Mutations in a minibinder designed against an N-acetyltransferase

The target was an N-acetyltransferase from Alphaproteobacteria, or possibly one domain of it. The site comprised polar strand residues and the adjoining loops and helices, which carried both charged and nonpolar side chains.

Target sequence: MGKSKGEPANRHPWGSVRDNPEFSRFELDIDGETALAYYRIDNDVMVFTSTQTPPKLRGQGVASELIRNALEFARARGLKVQGDCAFVADYVEKHPEYQDLLP

Starting binder, 76 residues: QREITEREFDRFVDDRQRWLDDIRRGRYRDEGREQLRIFRLIRRRLGDDLAGAEDDEEFLERLRRLRRRGRVRFAR

The two are predicted to dock like this:
């Protein structure tokens, strides 16, 4: 049964985004690489301080998937969010559904 | 709102790179109020040119390119 020609070939080869509080980061494993979103928590605000996408994973929506899930984790925990790194700051500006999380 | 000087911009790029290198080595530290202030000024002034960076290294690469091409306007 052939793969659909109109669908991305690797729609779900990605692992799940997980919170790693020991290292204060979210992690997403893809093809032996890991995309990372570091944070700190200040007074119930999750502050995203750094995003690190392995170069081979750029241009595939990996950073967007990582941050989308990280913001949903913050919402589920009742945290506000702040983007002190470029990707997250830009992401929240472009996605109005997360702007209610800004302090 | 104050504009950014050439010295502030160049110091920011160097300090941000060092900070990223420390994080990658497991030496997390807060980025500091001045670095955050300049970061926010840069995003406000150059956001359209920096859009689409998917990580901090790419963000710095784009900043360095804009600097080299004379695309950053500085205060005195």
């Amino acid at each position: 049964m052939g793969k659909s020609k109109g669908e991305p070939a690797n729609r779900h080869p990605w692992g799940s985004v997980r919170d790693n509080p020991e290292f204060s980061r979210f992690e997403l494993d893809i093809d032996g690489e890991t995309a990372l979103a570091y944070y700190r928590i200040d007074n119930d605000v999750m502050v995203f301080t750094s995003t690190q996408t392995p170069p081979k994973l750029r241009g595939q929506g990996v950073a967007s998937e990582l941050i989308r899930n990280a913001l949903e984790f913050a919402r589920a925990r009742g945290l506000k969010v702040q983007g002190d790194c470029a990707f997250v700051a830009d992401y929240v500006e472009k996605h109005p559904e997360y702007q209610d999380l800004l302090p | 709102q104050r504009e950014i000087t050439e010295r502030e911009f160049d110091r920011f790029v160097d300090d941000r790179q060092r900070w990223l290198d420390d994080i990658r080595r497991g030496r997390y530290r807060d980025e500091g109020r001045e670095q955050l202030r300049i970061f926010r000024l840069i995003r406000r002034r150059l956001g359209d040119d920096l859009a689409g960076a998917e990580d901090d290294e790419e963000f710095l690469e784009r900043l360095r390119r804009l600097r080299r091409r004379g695309r950053v306007r500085f205060a005195r």

All structures and effects described here were predicted by a model rather than measured, and real binding may differ.

The first step mutated D to L at position 55 of the binder. This loop aspartate had rested against target Q52 and T53 and formed a salt bridge with target R58. In this binder, the mutation was predicted to impair binding severely. No reliable complex emerged, probably because leucine, although similar in size, could not pair with the arginine. The starting sequence remained the working design.

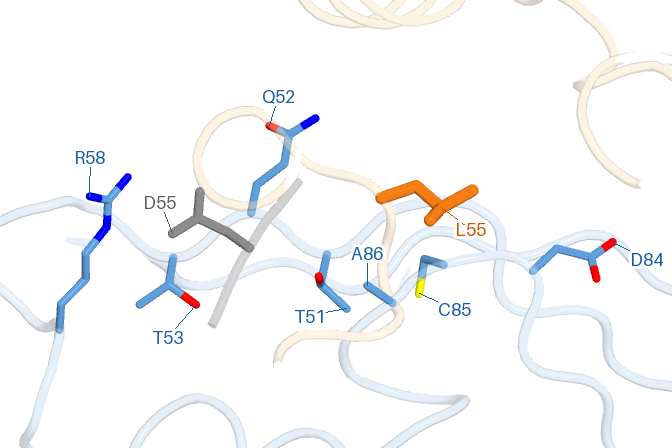
D to L at position 55, overlaid on the earlier pose, with the old side chain gray, the new one orange and target residues, including Q52, T53 and R58, blue. In every panel, a dashed line is a polar contact in that particular model; the text counts only contacts that most of the models share.

Step 2 combined R to S at position 24 with D to N at position 56. Binder R24 had grazed target Q52, while D56, in the third helix, had hydrogen-bonded to target S50 and the T51 backbone. The model expected binding to fall sharply and could not place the variant with confidence. Asparagine replaces a charged acceptor oxygen with a donor group, which may have disrupted those bonds, although neither mutation was tested alone.

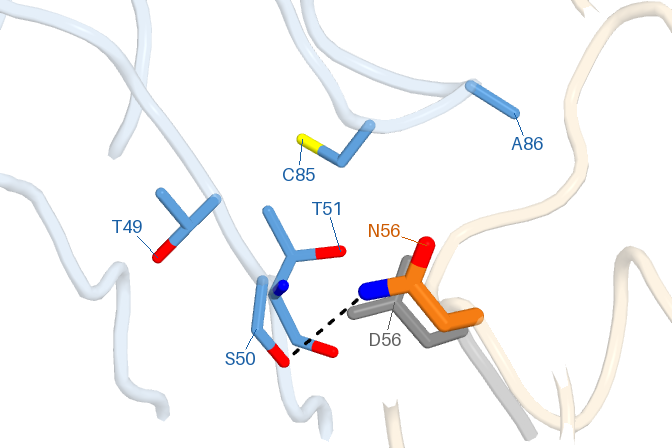
D to N at position 56, with target T49, S50 and T51.

Step 3 paired F to Y at position 39 with D to A at position 56. Binder F39 had lain across target D84, C85 and A86, and D56 had engaged target S50 and T51. Judging from the prediction, the pair probably weakened binding greatly. The pose was uncertain, and either loss of the carboxylate or burial of the tyrosine hydroxyl could have been responsible.

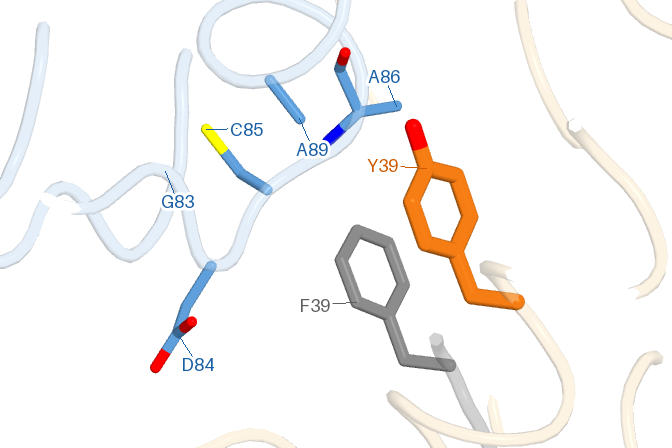
F to Y at position 39, with target D84, C85 and A86.

Step 4 mutated A to E at position 53, a loop residue that had only brushed target F87. Once introduced, it improved predicted binding and entered the working design. The glutamate also made little contact, but nearby binder D55 now lay against target R58 and hydrogen-bonded to the target T53 backbone instead of packing on that residue. The benefit may therefore have come from a small adjustment of the loop.

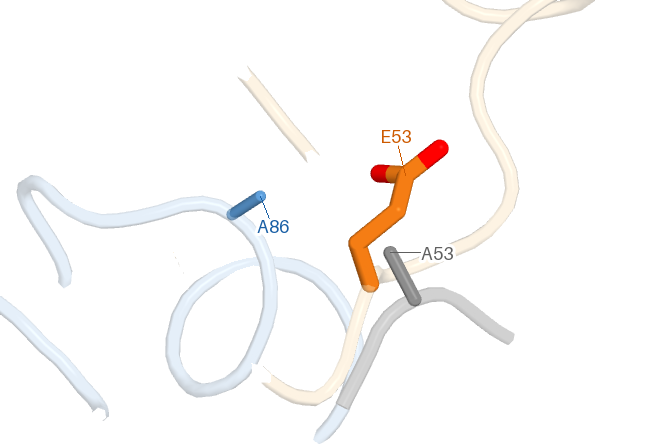
A to E at position 53, with target A86.

Step 5 introduced L to N at position 20 and D to L at position 55. Binder L20 had marginal contact with target S50 and Q52, whereas D55 had engaged target Q52, T53 and R58. Binding was expected to drop steeply, and no dependable pose was found. The mutation at position 55 had been damaging alone and was probably sufficient here.

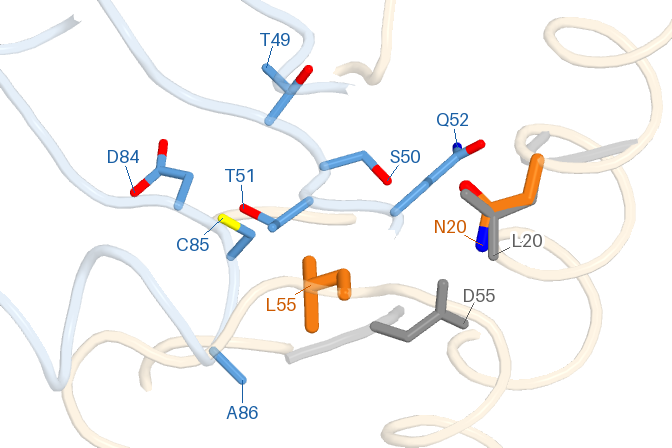
L to N at position 20 and D to L at position 55, overlaid on the earlier pose near target S50, T51 and Q52.

Step 6 mutated W to S at position 19, Y to F at 28, D to Y at 30 and D to N at 56. On the target, the tryptophan had contacted T49 and S50, the tyrosine F23, the first aspartate R40 (lightly), and the second S50 and T51. The set probably impaired binding severely, according to the model. Without a credible complex the cause was unresolved, although D56 had again been replaced.

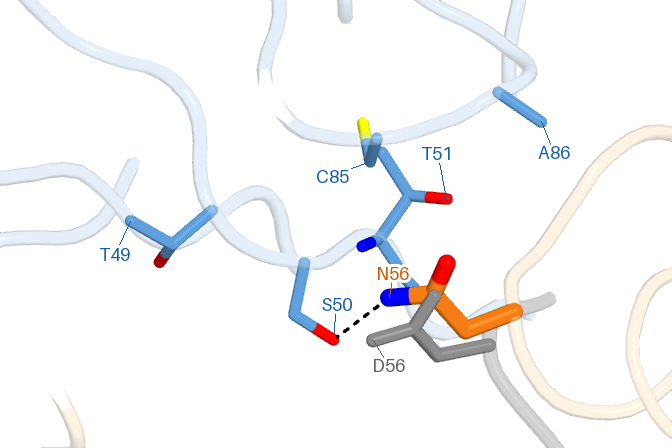
D to N at position 56, with target S50, T51 and C85.

Step 7 mutated Y to R at position 28, G to Y at 52, E to T at 54 and D to N at 56. Binder Y28 and D56 had the contacts just described, and G52 had skimmed target F87 and D90. Binder E54 had hydrogen-bonded to target T53 and G59 and rested on A63 and F87. Together these mutations greatly reduced predicted binding and left the placement uncertain. Three fell in one short, closely engaged segment, which they may have distorted.

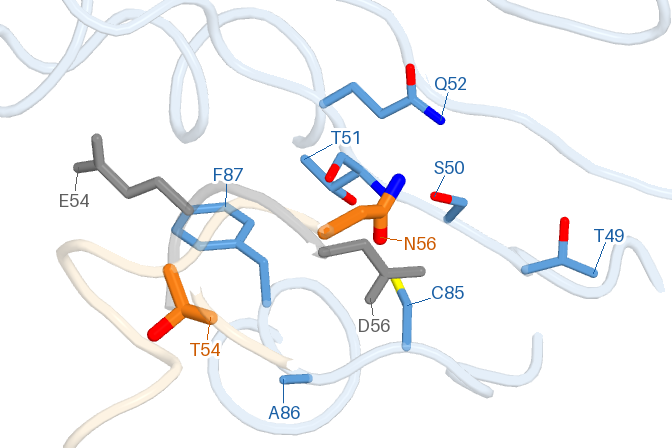
E to T at position 54 and D to N at position 56, overlaid on the earlier pose near target S50, T51 and F87.

Step 8 combined R to A at position 29, which had no persistent contact, with L to R at position 36, which had leaned on target D84. The model expected binding to rise, and both mutations were retained. Binder R36 lay against target D84 and R40, despite sharing the latter's charge. Arginine plausibly suited the neighboring carboxylate better than leucine had, but this step did not separate the two mutations.

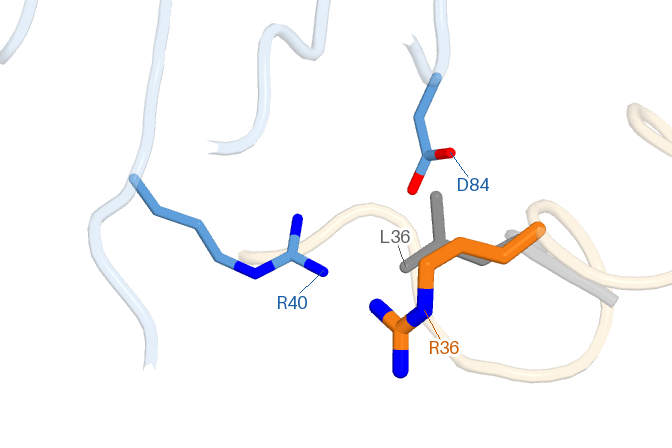
L to R at position 36, with target R40 and D84.

Step 9 mutated R to W at position 16 in the first helix, where the arginine had hydrogen-bonded to the target T49 backbone. The prediction indicated a probable large loss of binding, with no well-defined complex. A bulky, rigid ring presumably could not reach the backbone as the flexible arginine had.

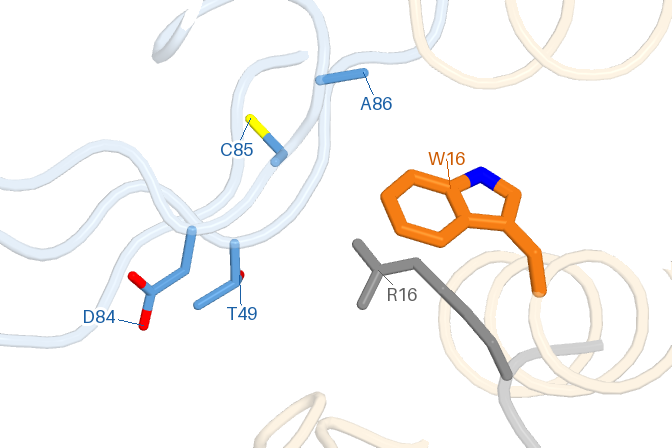
R to W at position 16, with target T49 and D84.

Step 10 mutated Y to Q at position 28, whose ring by then rested on target Y38. Introduced alone, it strongly impaired modelled binding. No trustworthy pose remained, suggesting that the loop depended on its aromatic contact in this sequence background.

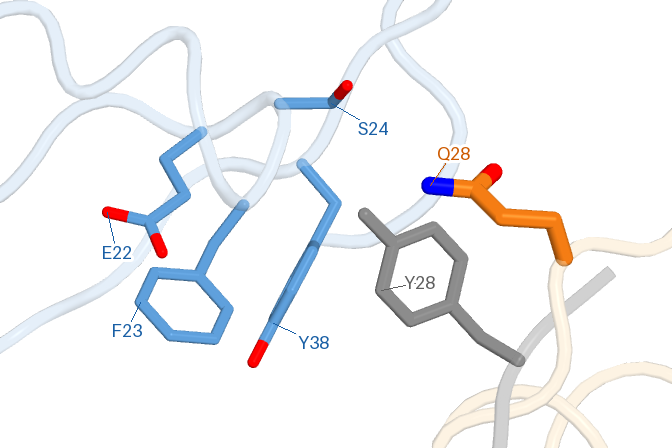
Y to Q at position 28, with target F23 and Y38.

Step 11 mutated E to A at position 6, Y to Q at 28, E to M at 31 and F to W at 59. Binder E6 had no lasting contact, Y28 had met target Y38, and F59 had covered target A86. Binder E31 had paired with target R40 and touched T49, but lay near the like-charged target D84. Binding was expected to rise substantially, and all four mutations joined the working design.

Binder Q28 now lay against target R40, M31 against target D84 and W59 against target A86. The binder A29 backbone gained a hydrogen bond to target R40, and I23 replaced W19 against target T49 and S50, while the binder's own R40 lost its salt bridge to target D84. Relief of repulsion at position 31 and a larger ring at 59 may have contributed, but neither was isolated. The effect of glutamine at 28 evidently depended on the accompanying mutations.

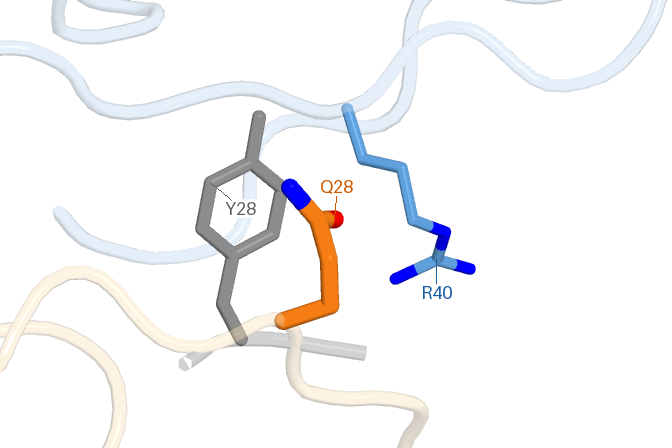
Y to Q at position 28 near target R40, with the old binder overlaid on the new pose.

Step 12 paired R to Y at position 16 with R to L at position 36. Binder R16 had bonded to the target T49 backbone, and R36 had touched target Q82 and formed a salt bridge with D84. In the model, the pair probably impaired binding. Both replacements made only glancing contacts, and binder M31 lost its packing against target D84. Removal of the arginines' polar interactions was the likely cause.

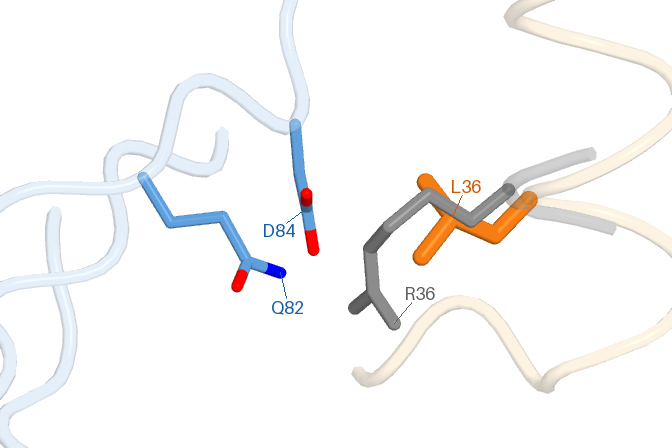
R to L at position 36, with target Q82 and D84.

Step 13 mutated D to P at position 30, G to S at 32, G to A at 47 and A to S at 51. Only D30 had engaged the target steadily, forming a salt bridge with its R40 while lying near its D84. In the working design, these mutations lowered predicted binding. Proline still touched target R40, but the salt bridge and the backbone bond from binder A29 disappeared. These losses may have outweighed gains elsewhere, including hydrogen bonds to target T49 and D84.

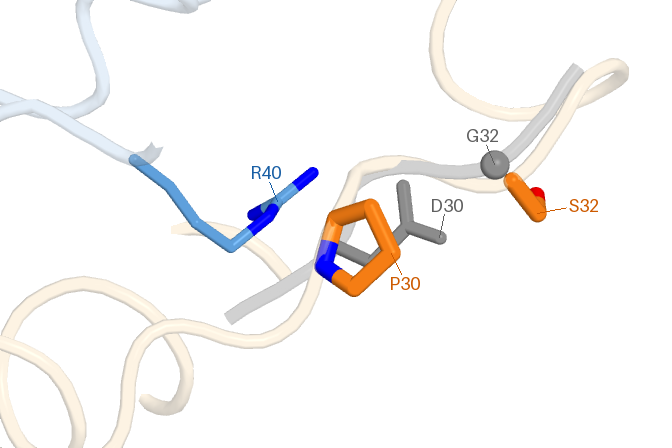
D to P at position 30 and G to S at position 32, with target R40.

Step 14 mutated R to Y at position 16, Q to R at 28, E to D at 54 and W to F at 59. The old residues had contacted, respectively, target T49, target R40, the target patch of T53, G59, A63 and F87, and target A86. The model expected binding to fall. Binder Y16 bonded to the target A86 backbone instead, and R28 paired with target D42 but approached the positive target R40. Binder D54 kept the hydrogen bonds but no longer reached target A63, and F59 stayed on target A86. Repulsion and reduced packing were both plausible causes.

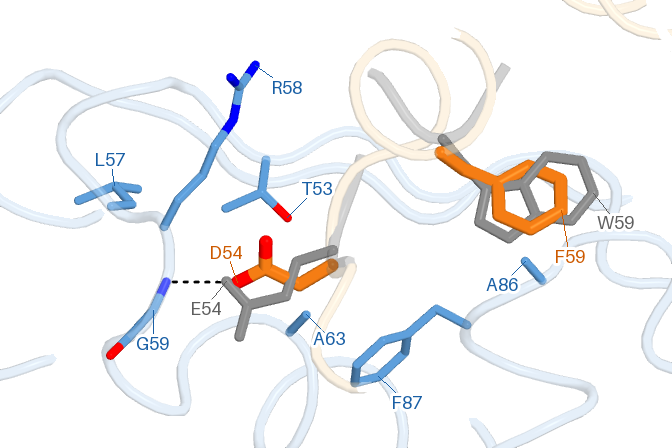
E to D at position 54 and W to F at position 59, with target T53, A63, A86 and F87.

Step 15 mutated Q to R at position 28, A to R at 29, R to L at 36 and E to T at 54. Binder Q28 and A29 had held target R40, R36 had paired with target D84, and E54 had occupied its usual patch. The combination probably caused a large loss of binding, the prediction suggested. Binder R28 faced the like charge of target R40, R29 lacked the backbone bond, L36 offered target D84 only packing, and T54 scarcely reached target F87. New hydrogen bonds to target Q52 and S64 apparently did not compensate.

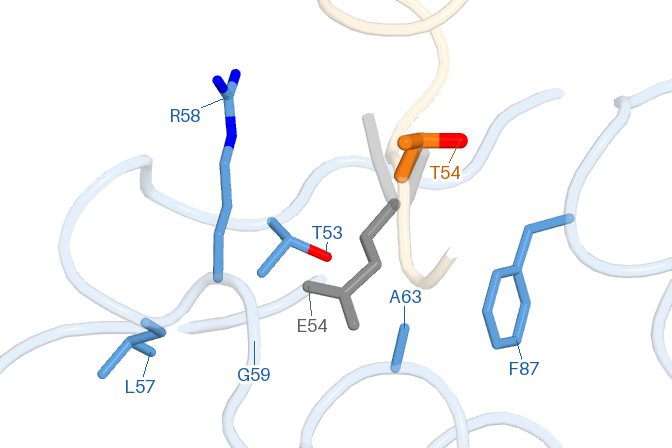
E to T at position 54, with target T53, G59, A63 and F87.

Step 16 mutated R to L at position 36, E to S at 54, W to F at 59 and R to E at 65. The first three had contacted target D84, the patch around A63, and A86, respectively, while R65 had no stable partner. Introduced together, they severely impaired computed binding. Binder L36 and F59 still touched target D84 and A86, but S54 kept only its backbone bond to target T53. The short serine and the missing salt bridge at 36 probably contributed.

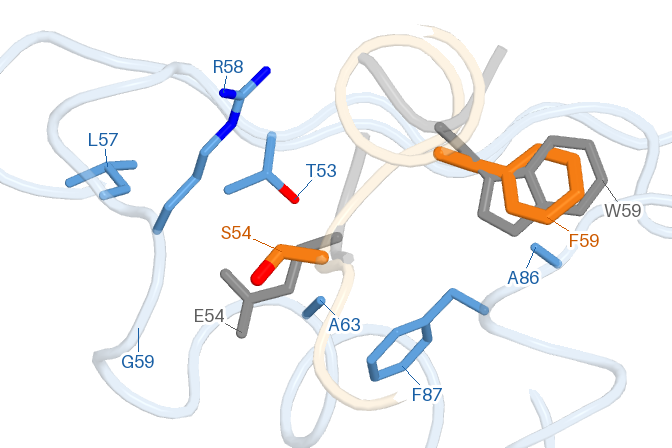
E to S at position 54 and W to F at position 59, with target T53, G59, A86 and F87.

Step 17 mutated A to R at position 29, whose backbone had hydrogen-bonded to target R40. The model expected binding to hold roughly steady, and alanine was kept. The backbone bond persisted, suggesting that this side chain mattered little by itself. That pointed to R36 as the likelier source of the gain in step 8, although the background had since changed.

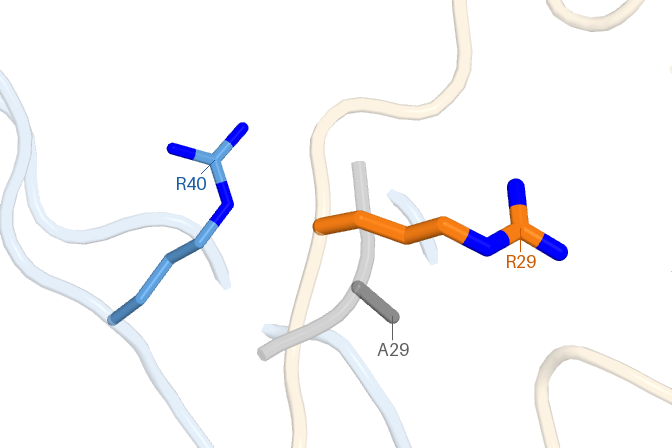
A to R at position 29, with target R40.

The best design was that of step 11, with predicted binding far better than at the start and a confidently modelled interface. It carried A6, Q28, A29, M31, R36, E53 and W59.

Final sequence: QREITAREFDRFVDDRQRWLDDIRRGRQADMGREQRRIFRLIRRRLGDDLAGEEDDEEWLERLRRLRRRGRVRFAR

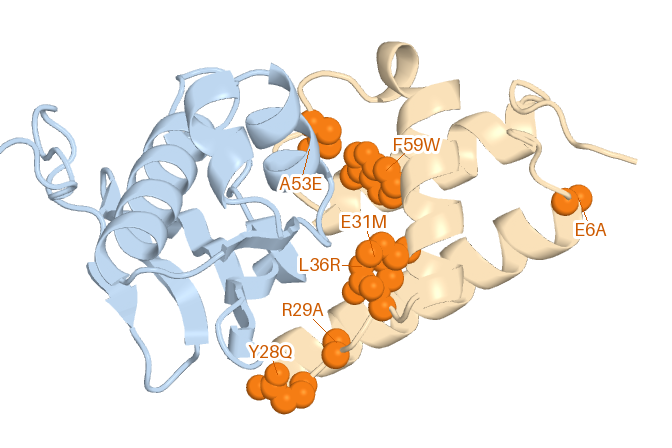
The final complex, with the target pale blue, the binder pale orange and side chains differing from the start shown as orange spheres.

Overall, the predictions favored an acidic segment at binder positions 54 to 56: a glutamate long enough to reach target A63 and F87, an aspartate paired with target R58, and another aspartate bonded to target S50 and T51. They also favored arginine at 16 for the target T49 backbone and at 36 for target D84. Glutamate at 53 helped, apparently indirectly, while Q28, M31 and W59 were supported only as a group with A6. Binder D30 paired with target R40, nonpolar I23 and F39 supplied packing, and R43 bridged to target D90 and E93, although none of these was tested individually.

The clearest mutations to avoid were leucine at 55, tryptophan at 16 and glutamine at 28 without its accompanying changes. On the evidence of combined mutations only, the predictions also disfavored shortening E54, neutralizing D56, restoring leucine at 36, and placing arginine at 28 beside target R40.